Side-chain changes in a nanobody against a DUF4437 protein

The target is a DUF4437 domain-containing protein from an Acidimicrobiia bacterium.

Target sequence: MSRPVVMGINLDEVEWEPAETLWDDTGEAVPTGLLVKVLSVDDETGASTVLVKAPPGWTTDAPEVHSVLQEGFILEGTYHNGDEELRAPAYFCLPPGTVHGPARSEGHVVLSMLSGPLDITHVTHDG

Starting nanobody, numbered sequentially along the chain: EVQLVESGGGLVQAGGSLRLSCVASGITVSTHTLAWYRQPPGNERDWVATIYRDSTFYADSVKGRFTVSRDNAKNTLYLQMNSLEPEDTATYYCWDQKTNIWGQGTLVTVSS

Here is the predicted structure of the unmutated complex.
């Protein structure tokens, strides 16, 4: 069984931890300043469900693309995906290859579901 | 009305090359984020390549072999496929991110 059974989780009983502890921090591949609660991980595929918390003023420098599907449900606050304003409750679905961002937060919590390991490719400025 | 029409698919031997075209109408290719996806027989649609402004992005399985590009005068997106492998056999689709419109697809068959 590649994905452990989770019969239920009360989210206030799970601790916030720095996003770097979930996603390897190579400096450029992992956004800093985020907190996560890890709810479910598939050991074979790397798929995951995590809660992500961003403080007001959090941003990314550039648009990015992932090779995995990401779904998100904004539970609290307001998040900007480029020109798109997402106010809780809000939903988004970003199949592989979708360019999104730059991200800007007014403080938000999102339930994030990834179909595999998070891999971030940033749009580079030297294009 | 936005429309994307793929062409250039066909049968090719392993190691060969093929160029796919996606002619767009109702949008301006130069200002849109565009991508190629493929659906192998009996499988899910997989991402292949994306072009955003002057940047291009590729799935690991095609990096170094495939090149996405566009010709603004012809309002056309291209996918140059080199060093083709049997695993590249699929129906290839172009996609416009802003409108979420897909083309009808073009079949590529790579024989060993």
């Amino acid at each position: 069984m590649s994905r452990p059974v989770v019969m239920g989780i009360n989210l206030d009983e799970v601790e916030w931890e720095p996003a770097e502890t979930l996603w390897d921090d190579t400096g450029e591949a992992v956004p800093t300043g985020l907190l996560v609660k890890v709810l479910s991980v598939d050991d074979e595929t790397g798929a995951s469900t995590v809660l992500v918390k961003a403080p007001p003023g959090w941003t990314t420098d550039a648009p990015e693309v992932h090779s995995v599907l990401q779904e998100g449900f904004i539970l609290e606050g307001t998040y900007h995906n480029g020109d798109e304003e997402l106010r809780a409750p809000a939903y988004f679905c970003l199949p592989p290859g979708t360019v999104h961002g730059p991200a800007r937060s007014e403080g938000h919590v999102v339930l994030s579901m990834l179909s595999g390991p998070l891999d971030i490719t940033h749009v580079t400025h030297d294009g | 009305e936005v429309q994307l029409v793929e062409s250039g698919g066909g049968l090719v031997q392993a190691g060969g090359s093929l160029r796919l075209s996606c002619v767009a109408s109702g949008i301006t290719v130069s200002t849109h984020t565009l991508a190629w996806y493929r659906q192998p027989p009996g499988n899910e649609r997989d991402w292949v390549a994306t072009i955003y402004r002057d940047s291009t992005f590729y799935a690991d399985s095609v990096k170094g072999r495939f090149t996405v590009s566009r010709d603004n005068a012809k309002n056309t997106l291209y996918l140059q496929m080199n060093s083709l492998e049997p695993e590249d056999t699929a129906t290839y689709y172009c996609w416009d991110q802003k409108t979420n419109i897909w083309g009808q697809g073009t079949l590529v068959t790579v024989s060993s």

All structures and binding effects described here were predicted by computer, and none was measured.

Relative to the starting nanobody, D54N/F57V/W95L strengthened the predicted interaction. In CDR2, Phe57 had rested on the target's Val65, Thr121 and Val123, and the smaller Val57 kept the first two. Position 54 had no steady contact before or after, and Leu95 in CDR3 gave up a faint touch on the target's Thr98. The contacts did not explain the gain, and no single change could be credited. This mutant became the working design.

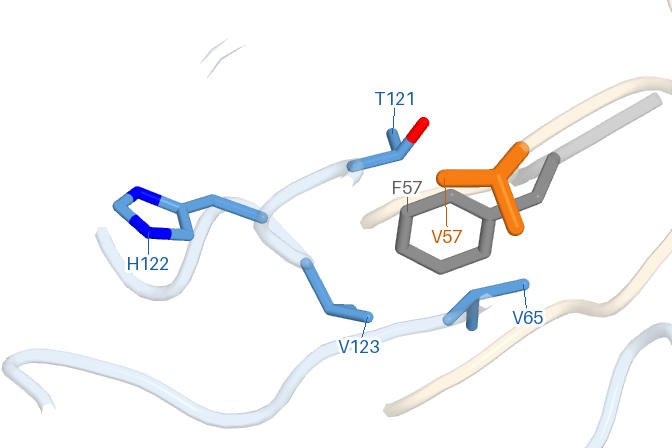
F57V beside the target's Val65, Thr121, His122 and Val123, with the old side chain gray, the new one orange and target residues blue. Only one of the repeated predictions is pictured each time, with dashes for its possible hydrogen bonds; some don't hold up in repeat predictions, and the text doesn't count them.

With R53A, predicted affinity stayed about level with the working design. Arg53 in CDR2 had no steady partner, while alanine settled against the target's His125. The long, charged side chain appeared dispensable, but the new contact brought no evident benefit, so arginine stayed.

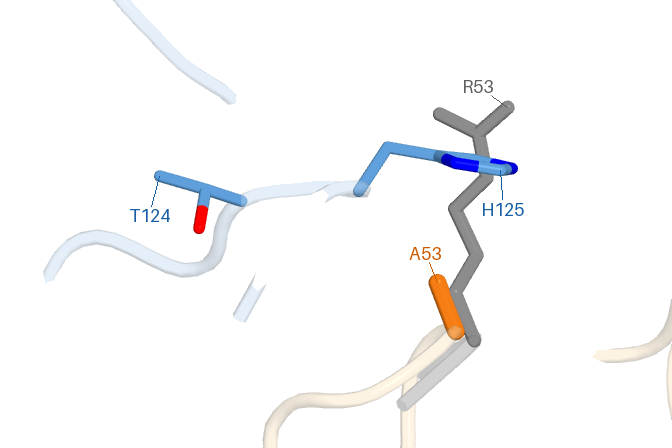
R53A near the target's Thr124 and His125.

The affinity computed for T33Q fell far below that of the working design. Glutamine at this CDR1 position still lay against the target's Val99, as threonine had. However, the nanobody's Gln97 lost its packing on Thr98 and Val99 and its hydrogen bond to the Val99 backbone, bonding to the Gly97 backbone instead. Val57 gained a contact with the target's Val123. The longer polar side chain probably disturbed the neighboring CDR3 contacts.

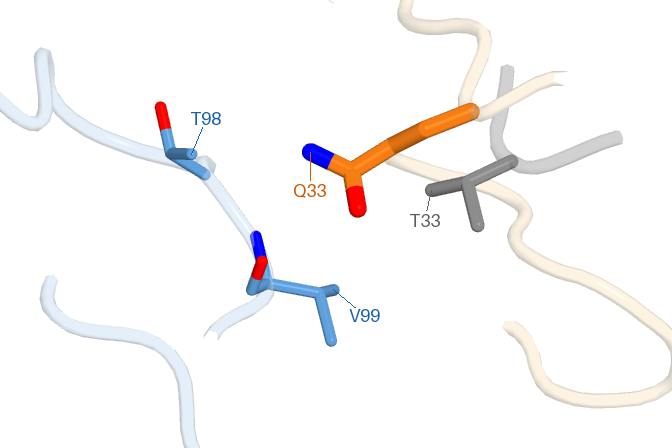
T33Q with the target's Thr98 and Val99.

T33V was evaluated next, and was predicted to bind more strongly than the working design. Valine keeps threonine's branched shape but has a methyl in place of the hydroxyl, which probably suited its nonpolar partner, the target's Val99. Elsewhere, the nanobody's Ser55 gained packing on Val123 and its Tyr52 lost contact with Pro63. Val33 was carried forward.

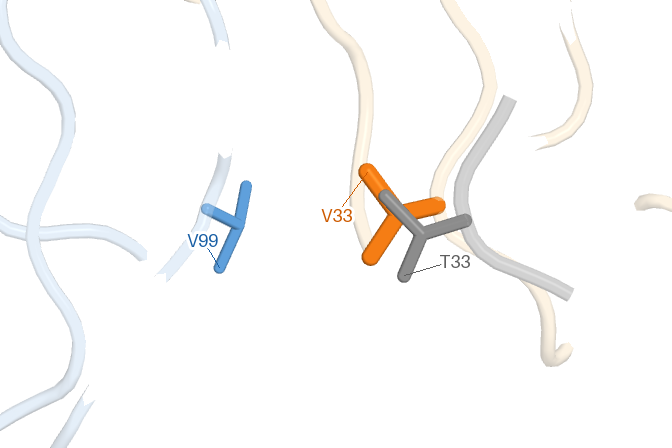
T33V against the target's Val99.

Compared with the working design, R53L/N54I/Q97T made the predicted interaction far weaker, and no reliable pose emerged. Arg53 and Asn54 had only brushed the target's C-terminal stretch, whereas Gln97 had packed on Thr98 and Val99 and hydrogen-bonded to the Val99 backbone. A shorter threonine might not reach that far, although the two new greasy CDR2 residues could also have been responsible.

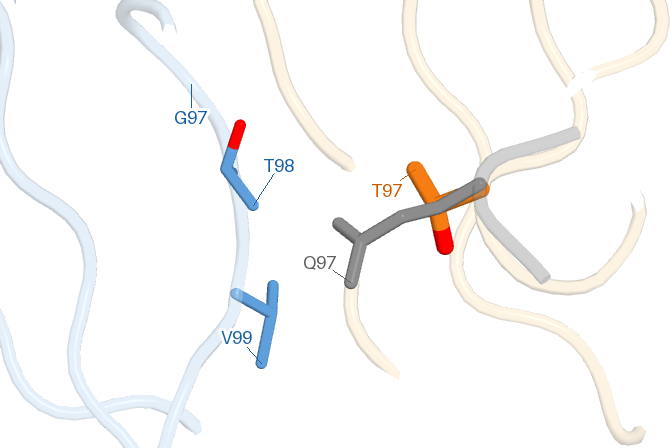
Q97T laid onto the earlier design's pose, near the target's Gly97, Thr98 and Val99.

Y52R left predicted affinity greatly diminished, with no dependable bound arrangement. Tyr52 in CDR2 had only grazed the target's Val99, Val123 and Thr124, so its contacts alone did not account for the loss. Possibly a flexible, charged arginine was a poor substitute for a flat ring beside two valines.

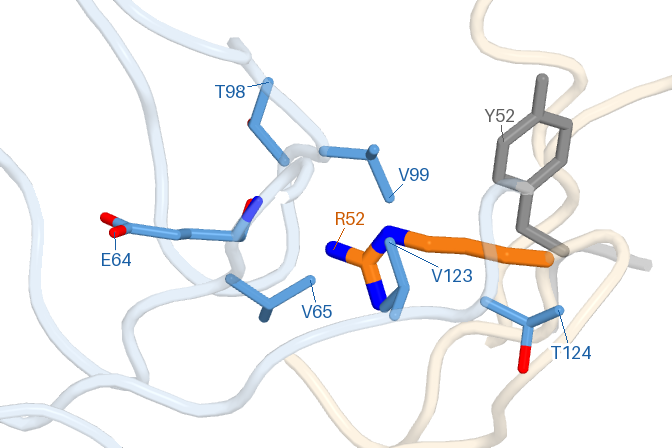
Y52R laid onto the earlier design's pose, among target residues including Val99, Val123 and Thr124.

The modelled affinity of V33I/S55P/V57Y trailed the working design by a wide margin, and its placement was uncertain. Ser55 in CDR2 had packed on the target's Val123 and Thr124 and hydrogen-bonded to Thr124, including its backbone. Proline has neither a hydroxyl nor a backbone NH to donate such bonds. Both valines were enlarged too, so the cause could not be isolated.

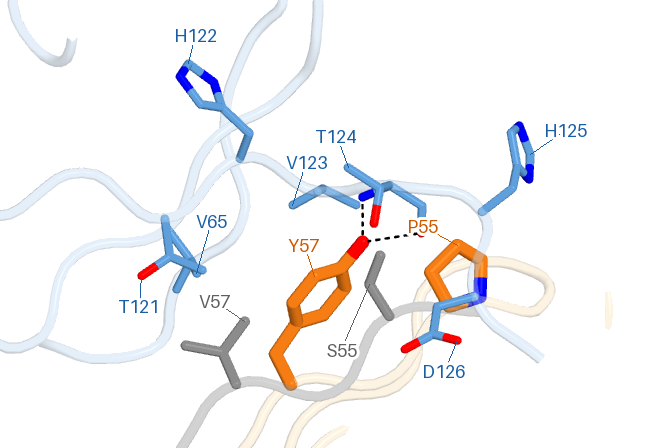
V57Y and S55P with the target's Val65 and Thr121 through Asp126.

When V57W was evaluated, it was predicted to bind far more weakly than the working design, and it found no convincing pose. Val57 had fitted against the target's Val65 and Thr121. Tryptophan's double ring may have been hard to seat there, although the starting phenylalanine showed that an aromatic ring could be accommodated.

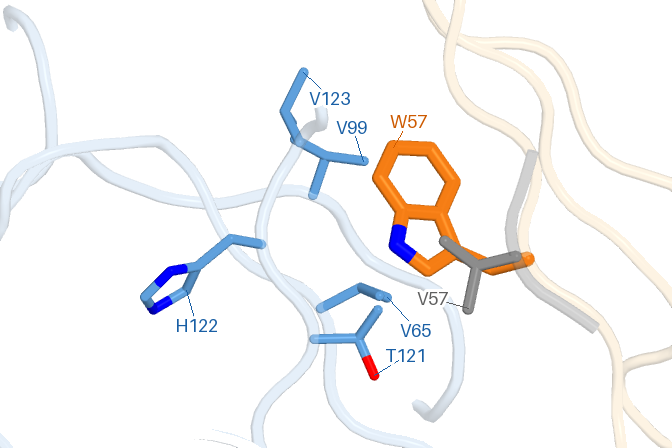
V57W near the target's Val65, Thr121 and Val123.

Relative to the working design, V57M also weakened the predicted interaction greatly. Methionine kept the contacts with the target's Val65 and Thr121 and added Val123, much as the original phenylalanine had. Touching more residues thus did not make a better design. The contacts left the loss unexplained, though compact valine may cost less to hold in place than a flexible chain.

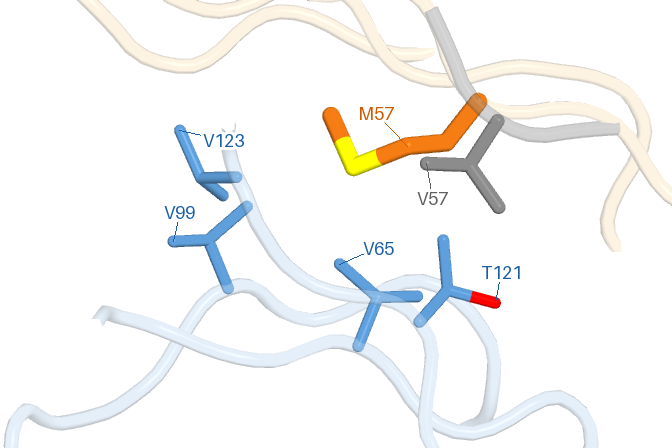
V57M with the target's Val65, Val99, Thr121 and Val123.

For T50L/S55T/Q97S, predicted affinity dropped sharply and the pose became unreliable. All three changes affected hydrogen-bonding residues. Thr50 in CDR2 had bonded to the target's Gly97 backbone, which a leucine side chain cannot do. Threonine added bulk where Ser55 met Thr124, and serine shortened the reach of position 97 toward Val99. Any of these could have mattered.

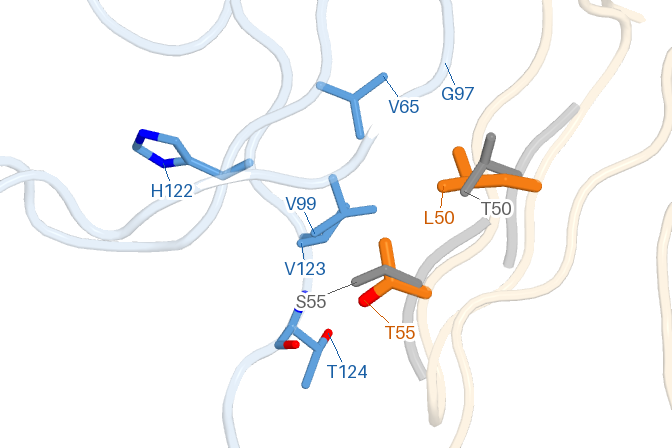
S55T and T50L laid onto the earlier design's pose, near target residues including Gly97, Val123 and Thr124.

The affinity expected from V33L lay far below that of the working design, with no trustworthy pose. Leucine is nonpolar like valine, but branches one carbon farther from the backbone. Together with the glutamine result, this suggested that packing on the target's Val99 called for branching at the beta carbon, as in threonine and valine.

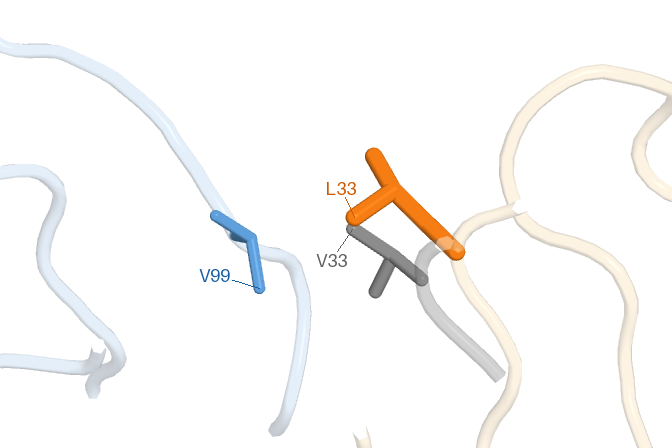
V33L beside the target's Val99.

On evaluation, R53D was predicted to bind more weakly than the working design. Arg53 had lightly touched the target's Thr124, Asp126 and Gly127, and aspartate packed on His125 instead. Alanine had made that contact without penalty, so the negative charge near the target's Asp126 was a plausible cause.

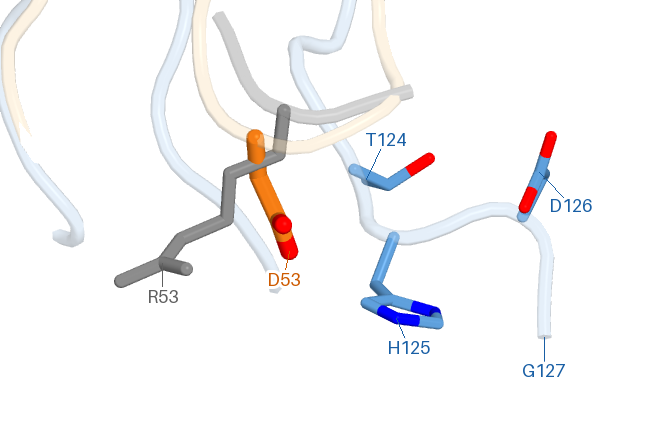
R53D with the target's Thr124, His125, Asp126 and Gly127.

Against the working design, N54Q/S55E/V57E made the computed interaction much weaker and left the binding position unresolved. Glu55 replaced the small serine bonded to the target's Thr124, Glu57 put a charge where valine had met Val65 and Thr121, and Gln54 lengthened a marginal residue. Two added carboxylates probably suited this partly nonpolar surface, with Asp126 nearby, poorly.

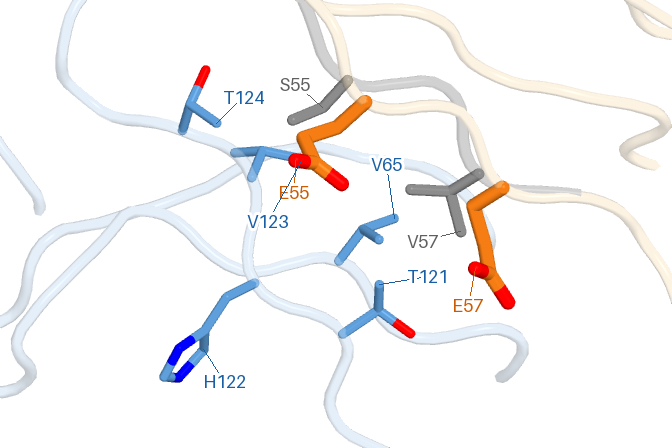
S55E and V57E near the target's Val65 and Thr121 through Thr124.

With V33I/S55E/Q97F, predicted affinity was greatly reduced, and again no pose could be trusted. Isoleucine enlarged the residue facing the target's Val99, glutamate displaced the serine at Thr124, and phenylalanine removed the amide that could bond to the Val99 backbone. Either polar contact might have been the costly loss, but the changes could not be separated.

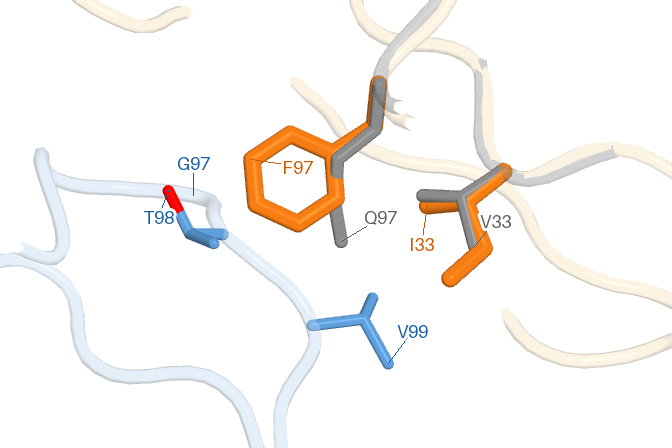
Q97F and V33I laid onto the earlier design's pose, beside the target's Gly97, Thr98 and Val99.

The affinity predicted for Y52N/R53L/N54K fell well short of the working design, and the complex had no settled arrangement. All three original residues had made only light contacts, mostly with the target's C-terminal stretch. As with Y52R, the ring at position 52 was gone, which hinted that it mattered more than its contacts implied.

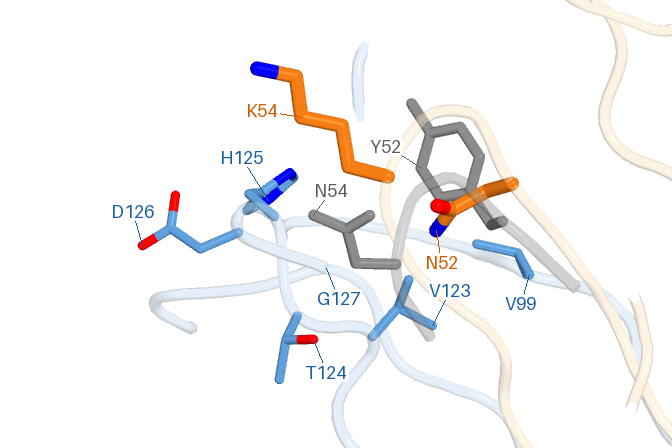
N54K and Y52N near the target's Val99 and Val123 through Gly127.

V33I/R53Y/N54K was evaluated and predicted to bind more strongly than the working design. Ile33, also beta-branched, kept the packing on the target's Val99. Where arginine and asparagine had made glancing contacts, Tyr53 packed on His125, while Lys54 packed on His125 and Asp126 and formed a backbone-to-backbone hydrogen bond with His125. The nanobody's Tyr52 also gained packing on Thr124 and His125. Lysine's positive charge may have complemented Asp126, though no change could be credited alone. Ile33 and Lys54 had both appeared in much weaker mutants, showing that a poor combination need not condemn each member. All three changes were kept.

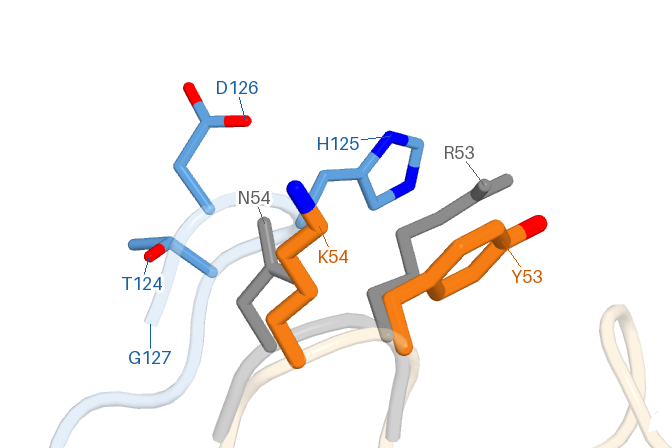
N54K and R53Y with the target's Thr124, His125, Asp126 and Gly127.

This mutant was the best overall, with a confidently modelled interface and far stronger predicted binding than the start. It carried T33I/R53Y/N54K together with F57V/W95L, Lys54 having replaced the original aspartate by way of asparagine.

Final nanobody: EVQLVESGGGLVQAGGSLRLSCVASGITVSTHILAWYRQPPGNERDWVATIYYKSTVYADSVKGRFTVSRDNAKNTLYLQMNSLEPEDTATYYCLDQKTNIWGQGTLVTVSS

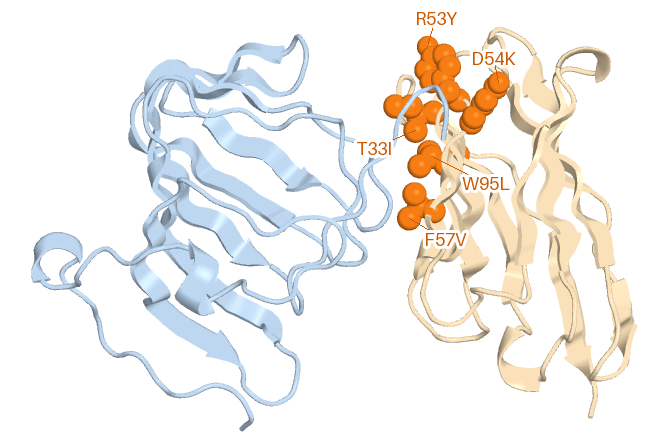
The whole final complex, with the target pale blue, the nanobody pale orange and side chains that differ from the start as orange spheres.

The predictions favored a binder that pairs compact nonpolar packing with hydrogen bonds to the backbone of the target's loops. The target's Val99 was best met by valine or isoleucine at position 33, and its Val65 and Thr121 by valine at 57. The nanobody's Thr50, Ser55 and Gln97 bonded to the backbone of Gly97, Thr124 and Val99, respectively, and every mutant replacing one fared badly, though always alongside other changes. In the framework, never varied, Tyr37 bonded to the target's Pro96 backbone and Trp47 covered Val65, Ser67, Pro96 and Gly97. Along the target's Val123 to Asp126, the predictions favored keeping Tyr52 and, in combination, adding Tyr53 and Lys54. They disfavored leucine or glutamine at 33, tryptophan or methionine at 57, loss of the ring at 52, and negative charge in CDR2 near the target's Asp126.